# A nanobody against the helical face of RuvC

The surface this nanobody covers is mostly helical, with nonpolar side chains and exposed backbone bordered by arginines and serines. It belongs to RuvC from Methylacidiphilum, an endonuclease that cuts DNA crossover junctions. All structures and binding effects described here are computed, and none has been measured in a laboratory.

Target sequence: MNKPIRILGIDPAIRKMGYGIVESNGDSVQLISYGVINGNGNDQVRRLRQLYDGLFEIVQKYVPEQVAMESVIFVQNRKTAIDMGAARGVALLLFSLKDLPVFEYSPRTVKIAATGRGSARKEQVSFMVRAILSLNYSPPADAADALAVALAHVHNLWNVRKGYDFIS

Starting nanobody: QLQLVESGGGLVQAGGSMRLSCAASGSISGYKMGWHRQAPGKQRELVAAISDEGTAYDDSVKGRFTISRDNTKNTVYLQMNSLKVEDTAVYYCARFRGVFFEFDYWGQGTQVTVSS

Residues are numbered sequentially along each chain, without an antibody numbering scheme. Substitutions are always in the binder. Each variant is built on and compared with the reference, the best design so far, which is initially the starting nanobody.

## The CDR loops around target Met128 and Ile132

How does G54Q/F101D compare with the starting nanobody?

Prediction: It ranks far lower. In the reference, Phe101 of CDR3 rests against target Ala114, Thr115 and Met128, while Gly54 of CDR2 only grazes target Ser134 and Asn136. The variant cannot be placed reliably, so its contacts are unknown. Burying a carboxylate where a phenyl ring sat is plausibly costly, though losing glycine's flexibility may also matter.

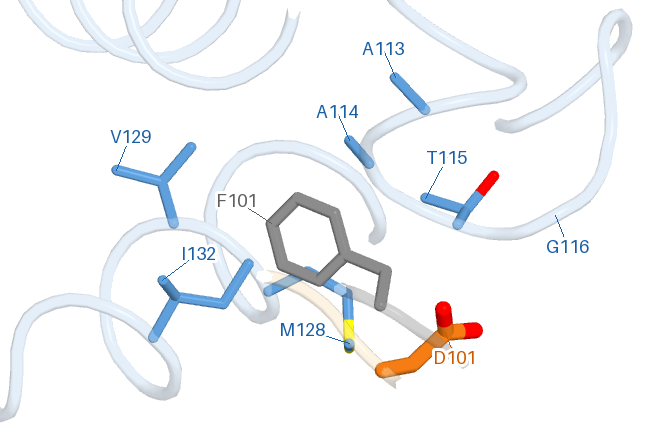
F101D is shown with the old side chain in gray, the new one in orange, and target residues including Ala114, Thr115 and Met128 in blue. Each close-up shows one of several predicted models, with close polar atoms joined by dashes; only those that persist from model to model count as bonds in the text.

What does K32Y/G54P/Y57F do to predicted binding?

Prediction: It is expected to reduce affinity greatly. Binder Lys32 hydrogen-bonds to the backbone of target Ile132, and the backbone of binder Tyr57 bonds to target Arg130. No dependable complex emerges after the substitutions. Tyrosine may be a poor stand-in for lysine's flexible amine, and proline may strain CDR2, but their effects cannot be separated.

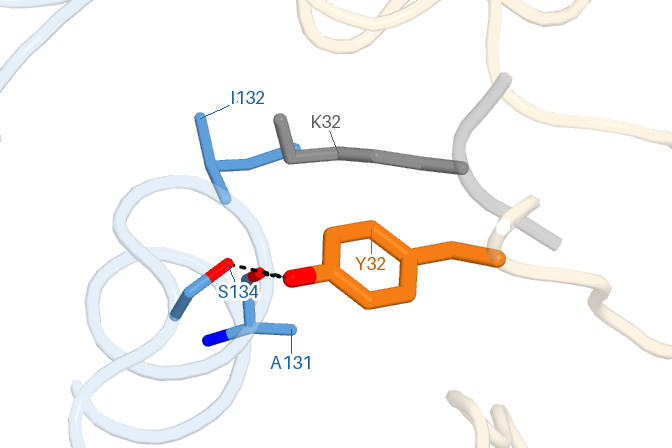
K32Y appears beside target Ala131, Ile132 and Ser134.

Where does Y31N/F101N rank?

Prediction: It ranks about level with the reference and is not kept. Binder position 31 makes no lasting contact with either side chain. Asn101 still touches target Met128 and hydrogen-bonds to the backbone of target Thr115, while binder Lys32 stops packing against target Ile132. A neutral amide may repay lost packing by bonding to exposed backbone.

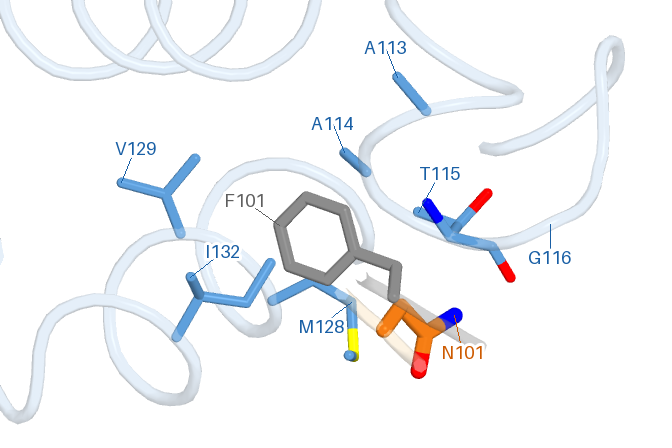
F101N is drawn with target Ala114, Thr115 and Met128.

What is the effect of E53R/A56S/F101I?

Prediction: Expected affinity is essentially unchanged, and the reference stays. Arg53 and Ser56 gain hydrogen bonds to the target backbone at Leu133 and Leu135, respectively. Ile101 keeps the phenylalanine's partners and adds target Ala113 and Ile132, although binder Lys32 loses its packing on the latter. The contacts do not explain why these additions bring no gain.

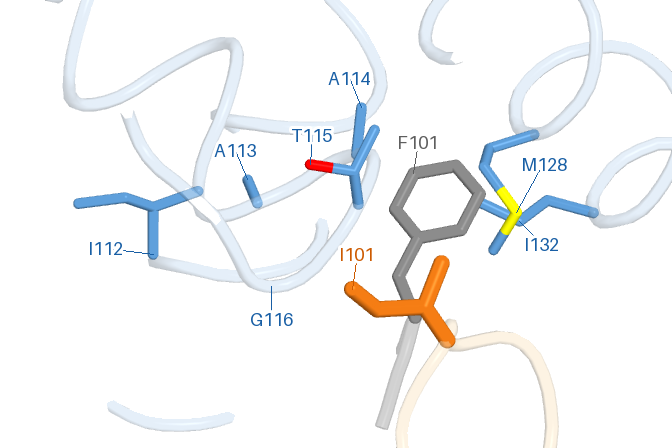
F101I sits among target Ala113, Ala114, Thr115, Met128 and Ile132.

## CDR2 and CDR3 from target Phe127 to His155

How does E53K/A56T/D58Y fare?

Prediction: This variant ranks higher and becomes the reference. Lys53 lies against target Ser134, which the glutamate hardly reached. Thr56 keeps alanine's contacts with target Arg130 and Ala131, adds Phe127, and bonds to the Leu135 backbone, a mixed setting suited to its methyl and hydroxyl. Tyr58 stays on target Phe127 and gains a hydrogen bond to Arg121. Binder Lys62 also no longer sits near the like charge of target Arg130. Together these changes may outweigh some packing lost by binder Lys32 and Phe101.

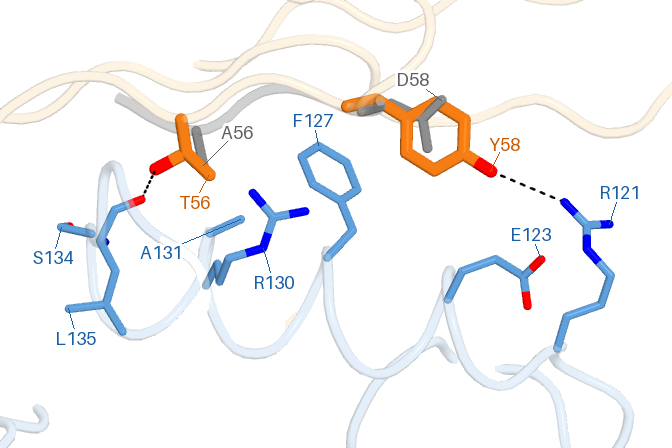
A56T/D58Y is shown against target Arg121, Phe127, Arg130, Ala131 and Leu135.

What follows from T55W/V99Y/F100L?

Prediction: The combination is expected to reduce affinity. In the reference, Val99 meets target Ser28 and Val29, Phe100 meets target Val154 and His155, and Thr55 makes only glancing contact. The variant has no trustworthy placement. Two larger side chains may crowd the interface, and leucine may fit less well than a flat ring.

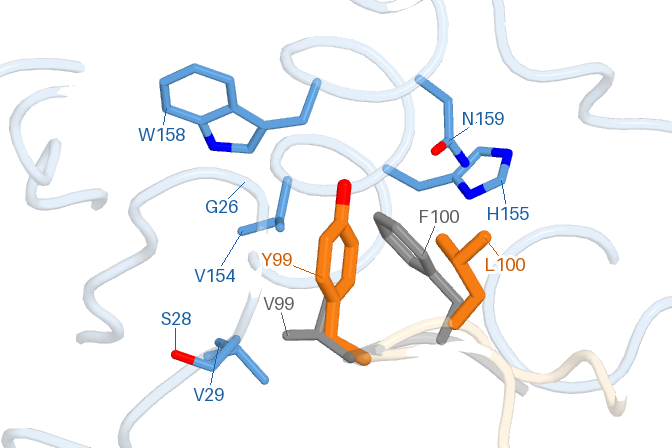
V99Y/F100L appears near target Ser28, Val29, Val154 and His155.

How does K32Q/F101E compare with the reference?

Prediction: It ranks much lower. The reference's Lys32 bonds to target Ser134 and the backbone of Ala131 and Ile132, and its Phe101 covers target Ala113 through Gly116 and His155. The new contacts are too uncertain to read. As with F101D, an acid at position 101 may be hard to bury, but the shorter, neutral Gln32 could also be responsible.

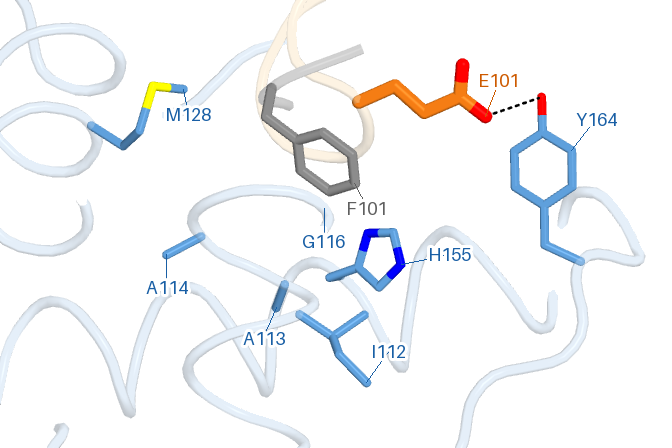
F101E is drawn beside target Ala113, Ala114, Gly116 and His155.

What happens with Y57W/F100W?

Prediction: The pair ranks lower. Trp57 turns a marginal contact into broad packing from target Phe127 to Leu135, with hydrogen bonds to the backbone, and Trp100 adds target Leu151 and Trp158. However, the nanobody shifts, and binder Lys32 and Ser51 lose hydrogen bonds. The larger rings seem to gain their contacts at the expense of the overall fit.

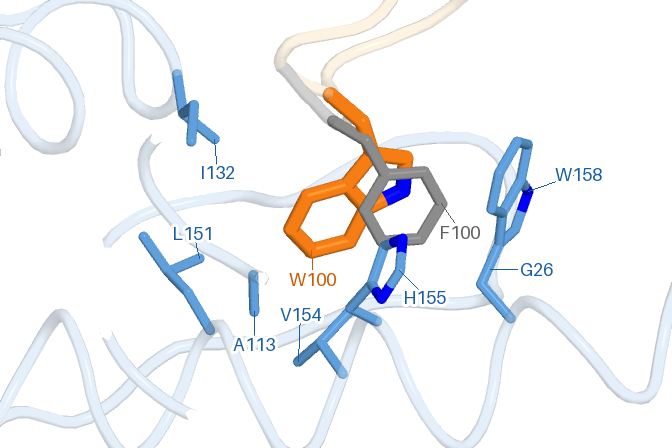
F100W is shown with target Leu151, Val154, His155 and Trp158.

How does T56V/Y58T affect modelled binding?

Prediction: These substitutions are expected to reduce affinity. Val56 packs much as threonine does but has no hydroxyl, and the bond to the target's Leu135 backbone disappears. Thr58 retains target Phe127 without bonding to Arg121. The salt bridge from binder Asp59 to target Arg130 also goes, so lost polar contacts are a likely cause.

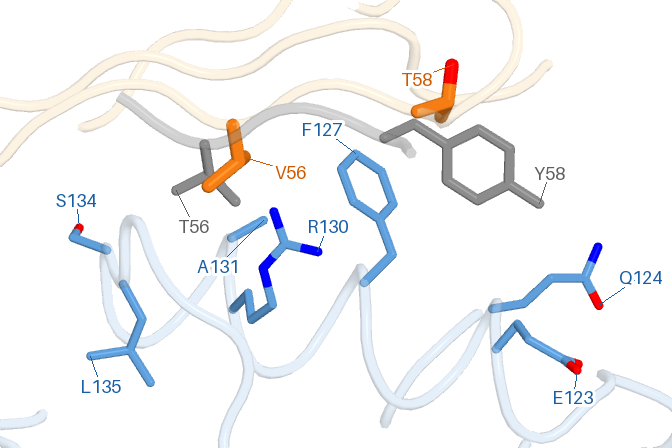
T56V/Y58T lies alongside target Phe127, Arg130, Ala131 and Leu135.

Where does Y58E/F101S stand?

Prediction: It ranks higher, and both substitutions are carried forward. Glu58 stays against target Phe127 but gives up the bond to Arg121; its charge may suit this arginine-rich edge, though it forms no salt bridge. Ser101 trades broad packing for contact with target Ala114 and a bond to its backbone. Binder Glu102 gains a hydrogen bond to target His155, which may also contribute.

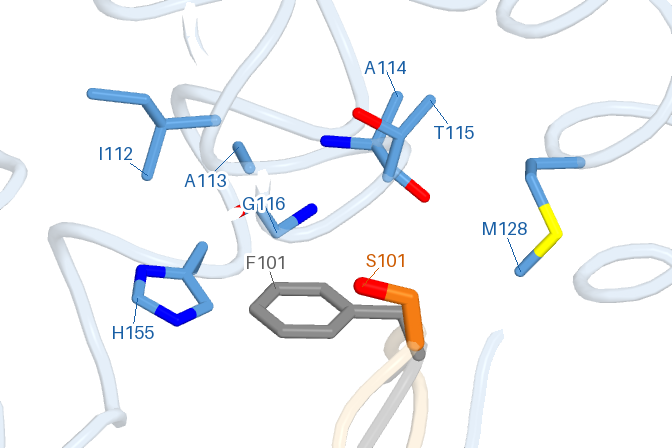
F101S appears next to target Ala113, Ala114, Thr115 and His155.

What is expected of E58Y/F96Y/F103P?

Prediction: It is expected to reduce affinity sharply. Binder Glu58 leans on target Phe127 in the reference, while Phe96 and Phe103 of CDR3 have no persistent target partners. No reliable binding arrangement is found for the variant. Tyr58 was acceptable in an earlier reference, so an altered CDR3 shape is possible, but the contacts cannot settle this.

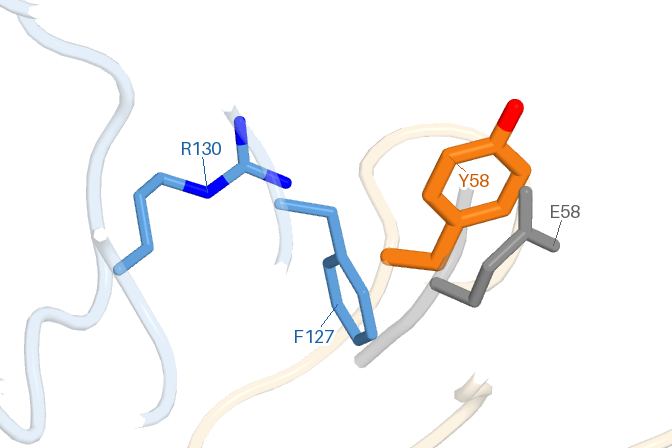
E58Y is drawn with target Phe127 and Arg130.

## CDR3 and the surface from target Ala113 to His155

How does Y57F/F100R rank?

Prediction: The variant ranks far lower. Binder Tyr57 only brushes the target in the reference, whereas Phe100 rests on target His155. With the substitutions, the binder's position is uncertain. Arginine's charge probably suits the largely nonpolar surroundings of position 100 poorly, although Y57F has now appeared in two steep drops and cannot be excused.

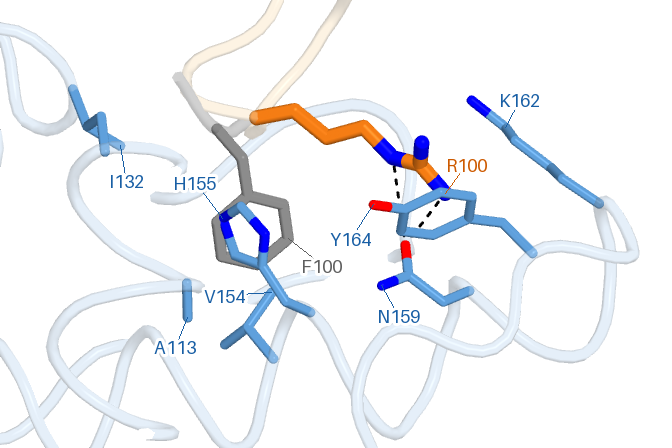
F100R is shown near target Ile132, Val154 and His155.

What does S101F/F103P do?

Prediction: It is expected to enhance affinity and becomes the reference. The restored Phe101 leaves serine's partner, target Ala114, for the nonpolar Met128, Ala131 and Ile132. Binder Phe100 also gains target Ile132, and framework Glu45 forms a salt bridge with target Arg121, while binder Lys32 loses its hydrogen bonds. Pro103, like the phenylalanine before it, has no steady contact but may shape the loop. Its presence in an earlier low-ranking variant evidently does not rule it out.

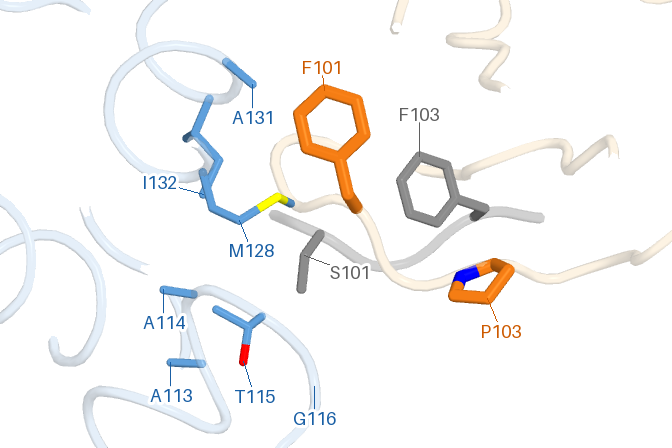
S101F/F103P appears with target Ala114, Met128, Ala131 and Ile132.

What is the outcome of T56L/F100S/F101W?

Prediction: This design ranks much lower. Leu56 keeps threonine's packing partners, but Ser100 all but abandons the patch of target Ile132, Leu151, Val154 and His155. Trp101 moves to target Ala113 through Gly116 and bonds to the Ile112 backbone. The nanobody is repositioned, and its framework loses the salt bridges to target Arg121 and Arg130. Losing both rings' nonpolar contacts is a plausible cause.

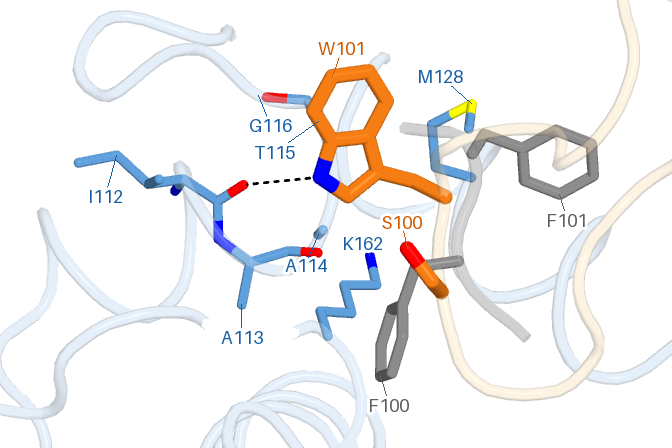
F100S/F101W is drawn near target Ile112 through Gly116 and Met128.

How does K53E/T56A/F100H compare?

Prediction: It is expected to reduce affinity substantially. The reference's Lys53 touches target Ser134, and its Thr56 touches target Phe127, Arg130 and Ala131. Both revert to their starting identities, while a more polar ring replaces Phe100 on its hydrophobic patch. The variant yields no convincing complex, and any of these changes could contribute.

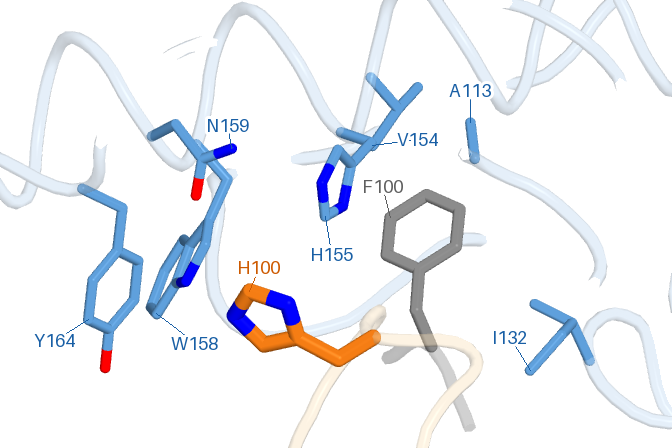
F100H sits beside target Ile132, Val154 and His155.

Where does F96Y/F101Y rank?

Prediction: It ranks higher and is adopted as the reference. Tyr101 preserves the ring's contacts with target Met128, Ala131 and Ile132, and binder position 96 still has no stable target contact. Neither hydroxyl gains a bond to the target, and binder Thr56 loses touch with target Phe127, so the contacts leave the improvement unexplained.

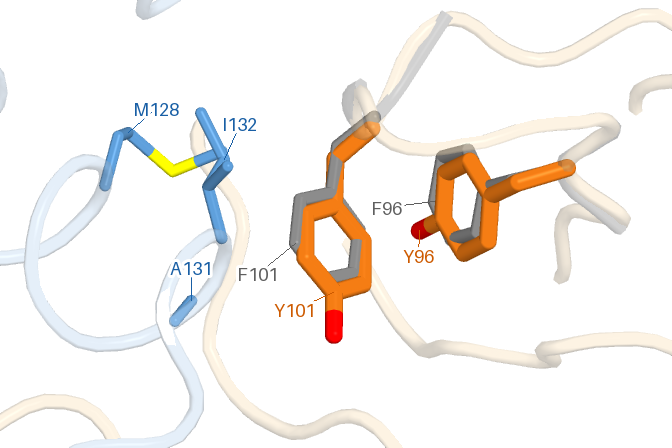
F96Y/F101Y is shown with target Met128, Ala131 and Ile132.

## The interface as a whole

The best design overall carries E53K/A56T/D58E/F96Y/F101Y/F103P. It ranks far higher than the starting nanobody, and its interface is predicted with confidence.

Final sequence: QLQLVESGGGLVQAGGSMRLSCAASGSISGYKMGWHRQAPGKQRELVAAISDKGTTYEDSVKGRFTISRDNTKNTVYLQMNSLKVEDTAVYYCARYRGVFYEPDYWGQGTQVTVSS

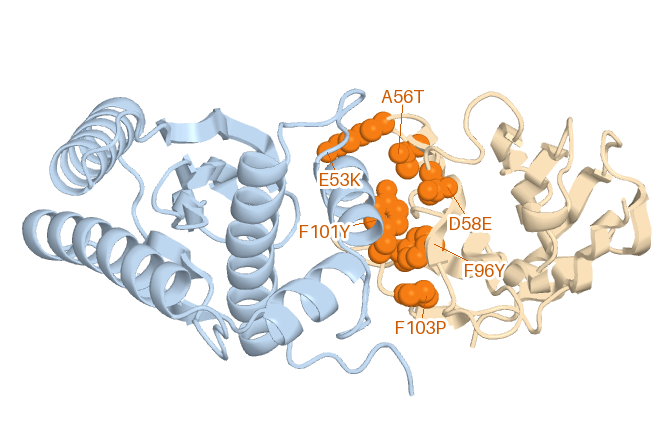
The whole final complex shows the target in pale blue, the binder in pale orange, and side chains that differ from the start as orange spheres.

The predictions favor an aromatic center in CDR3, with Phe100 on target Ile132, Leu151, Val154 and His155, and Tyr101 on target Met128, Ala131 and Ile132. Flanking them, binder Val99 covers target Ser28 and Val29, and binder Glu102 bonds to target His155. In CDR2 they favor a small hydroxyl-bearing Thr56 against target Ala131, with Glu58 against target Phe127.

The framework completes the modelled interface. Its Leu46 packs against target Phe127 and Met128, its acidic Glu45 and Asp59 pair with target Arg121 and Arg130, and its Gln43 and Arg44 engage the target loop around Arg117.

Because every variant combines substitutions, advice on single positions remains an inference. Binder position 101 accepts several neutral side chains, but variants placing an acid or tryptophan there rank far lower. The predictions also favor leaving binder Lys32, Gly54 and Tyr57 alone, and above all keeping Phe100, since every variant that replaces it ranks lower.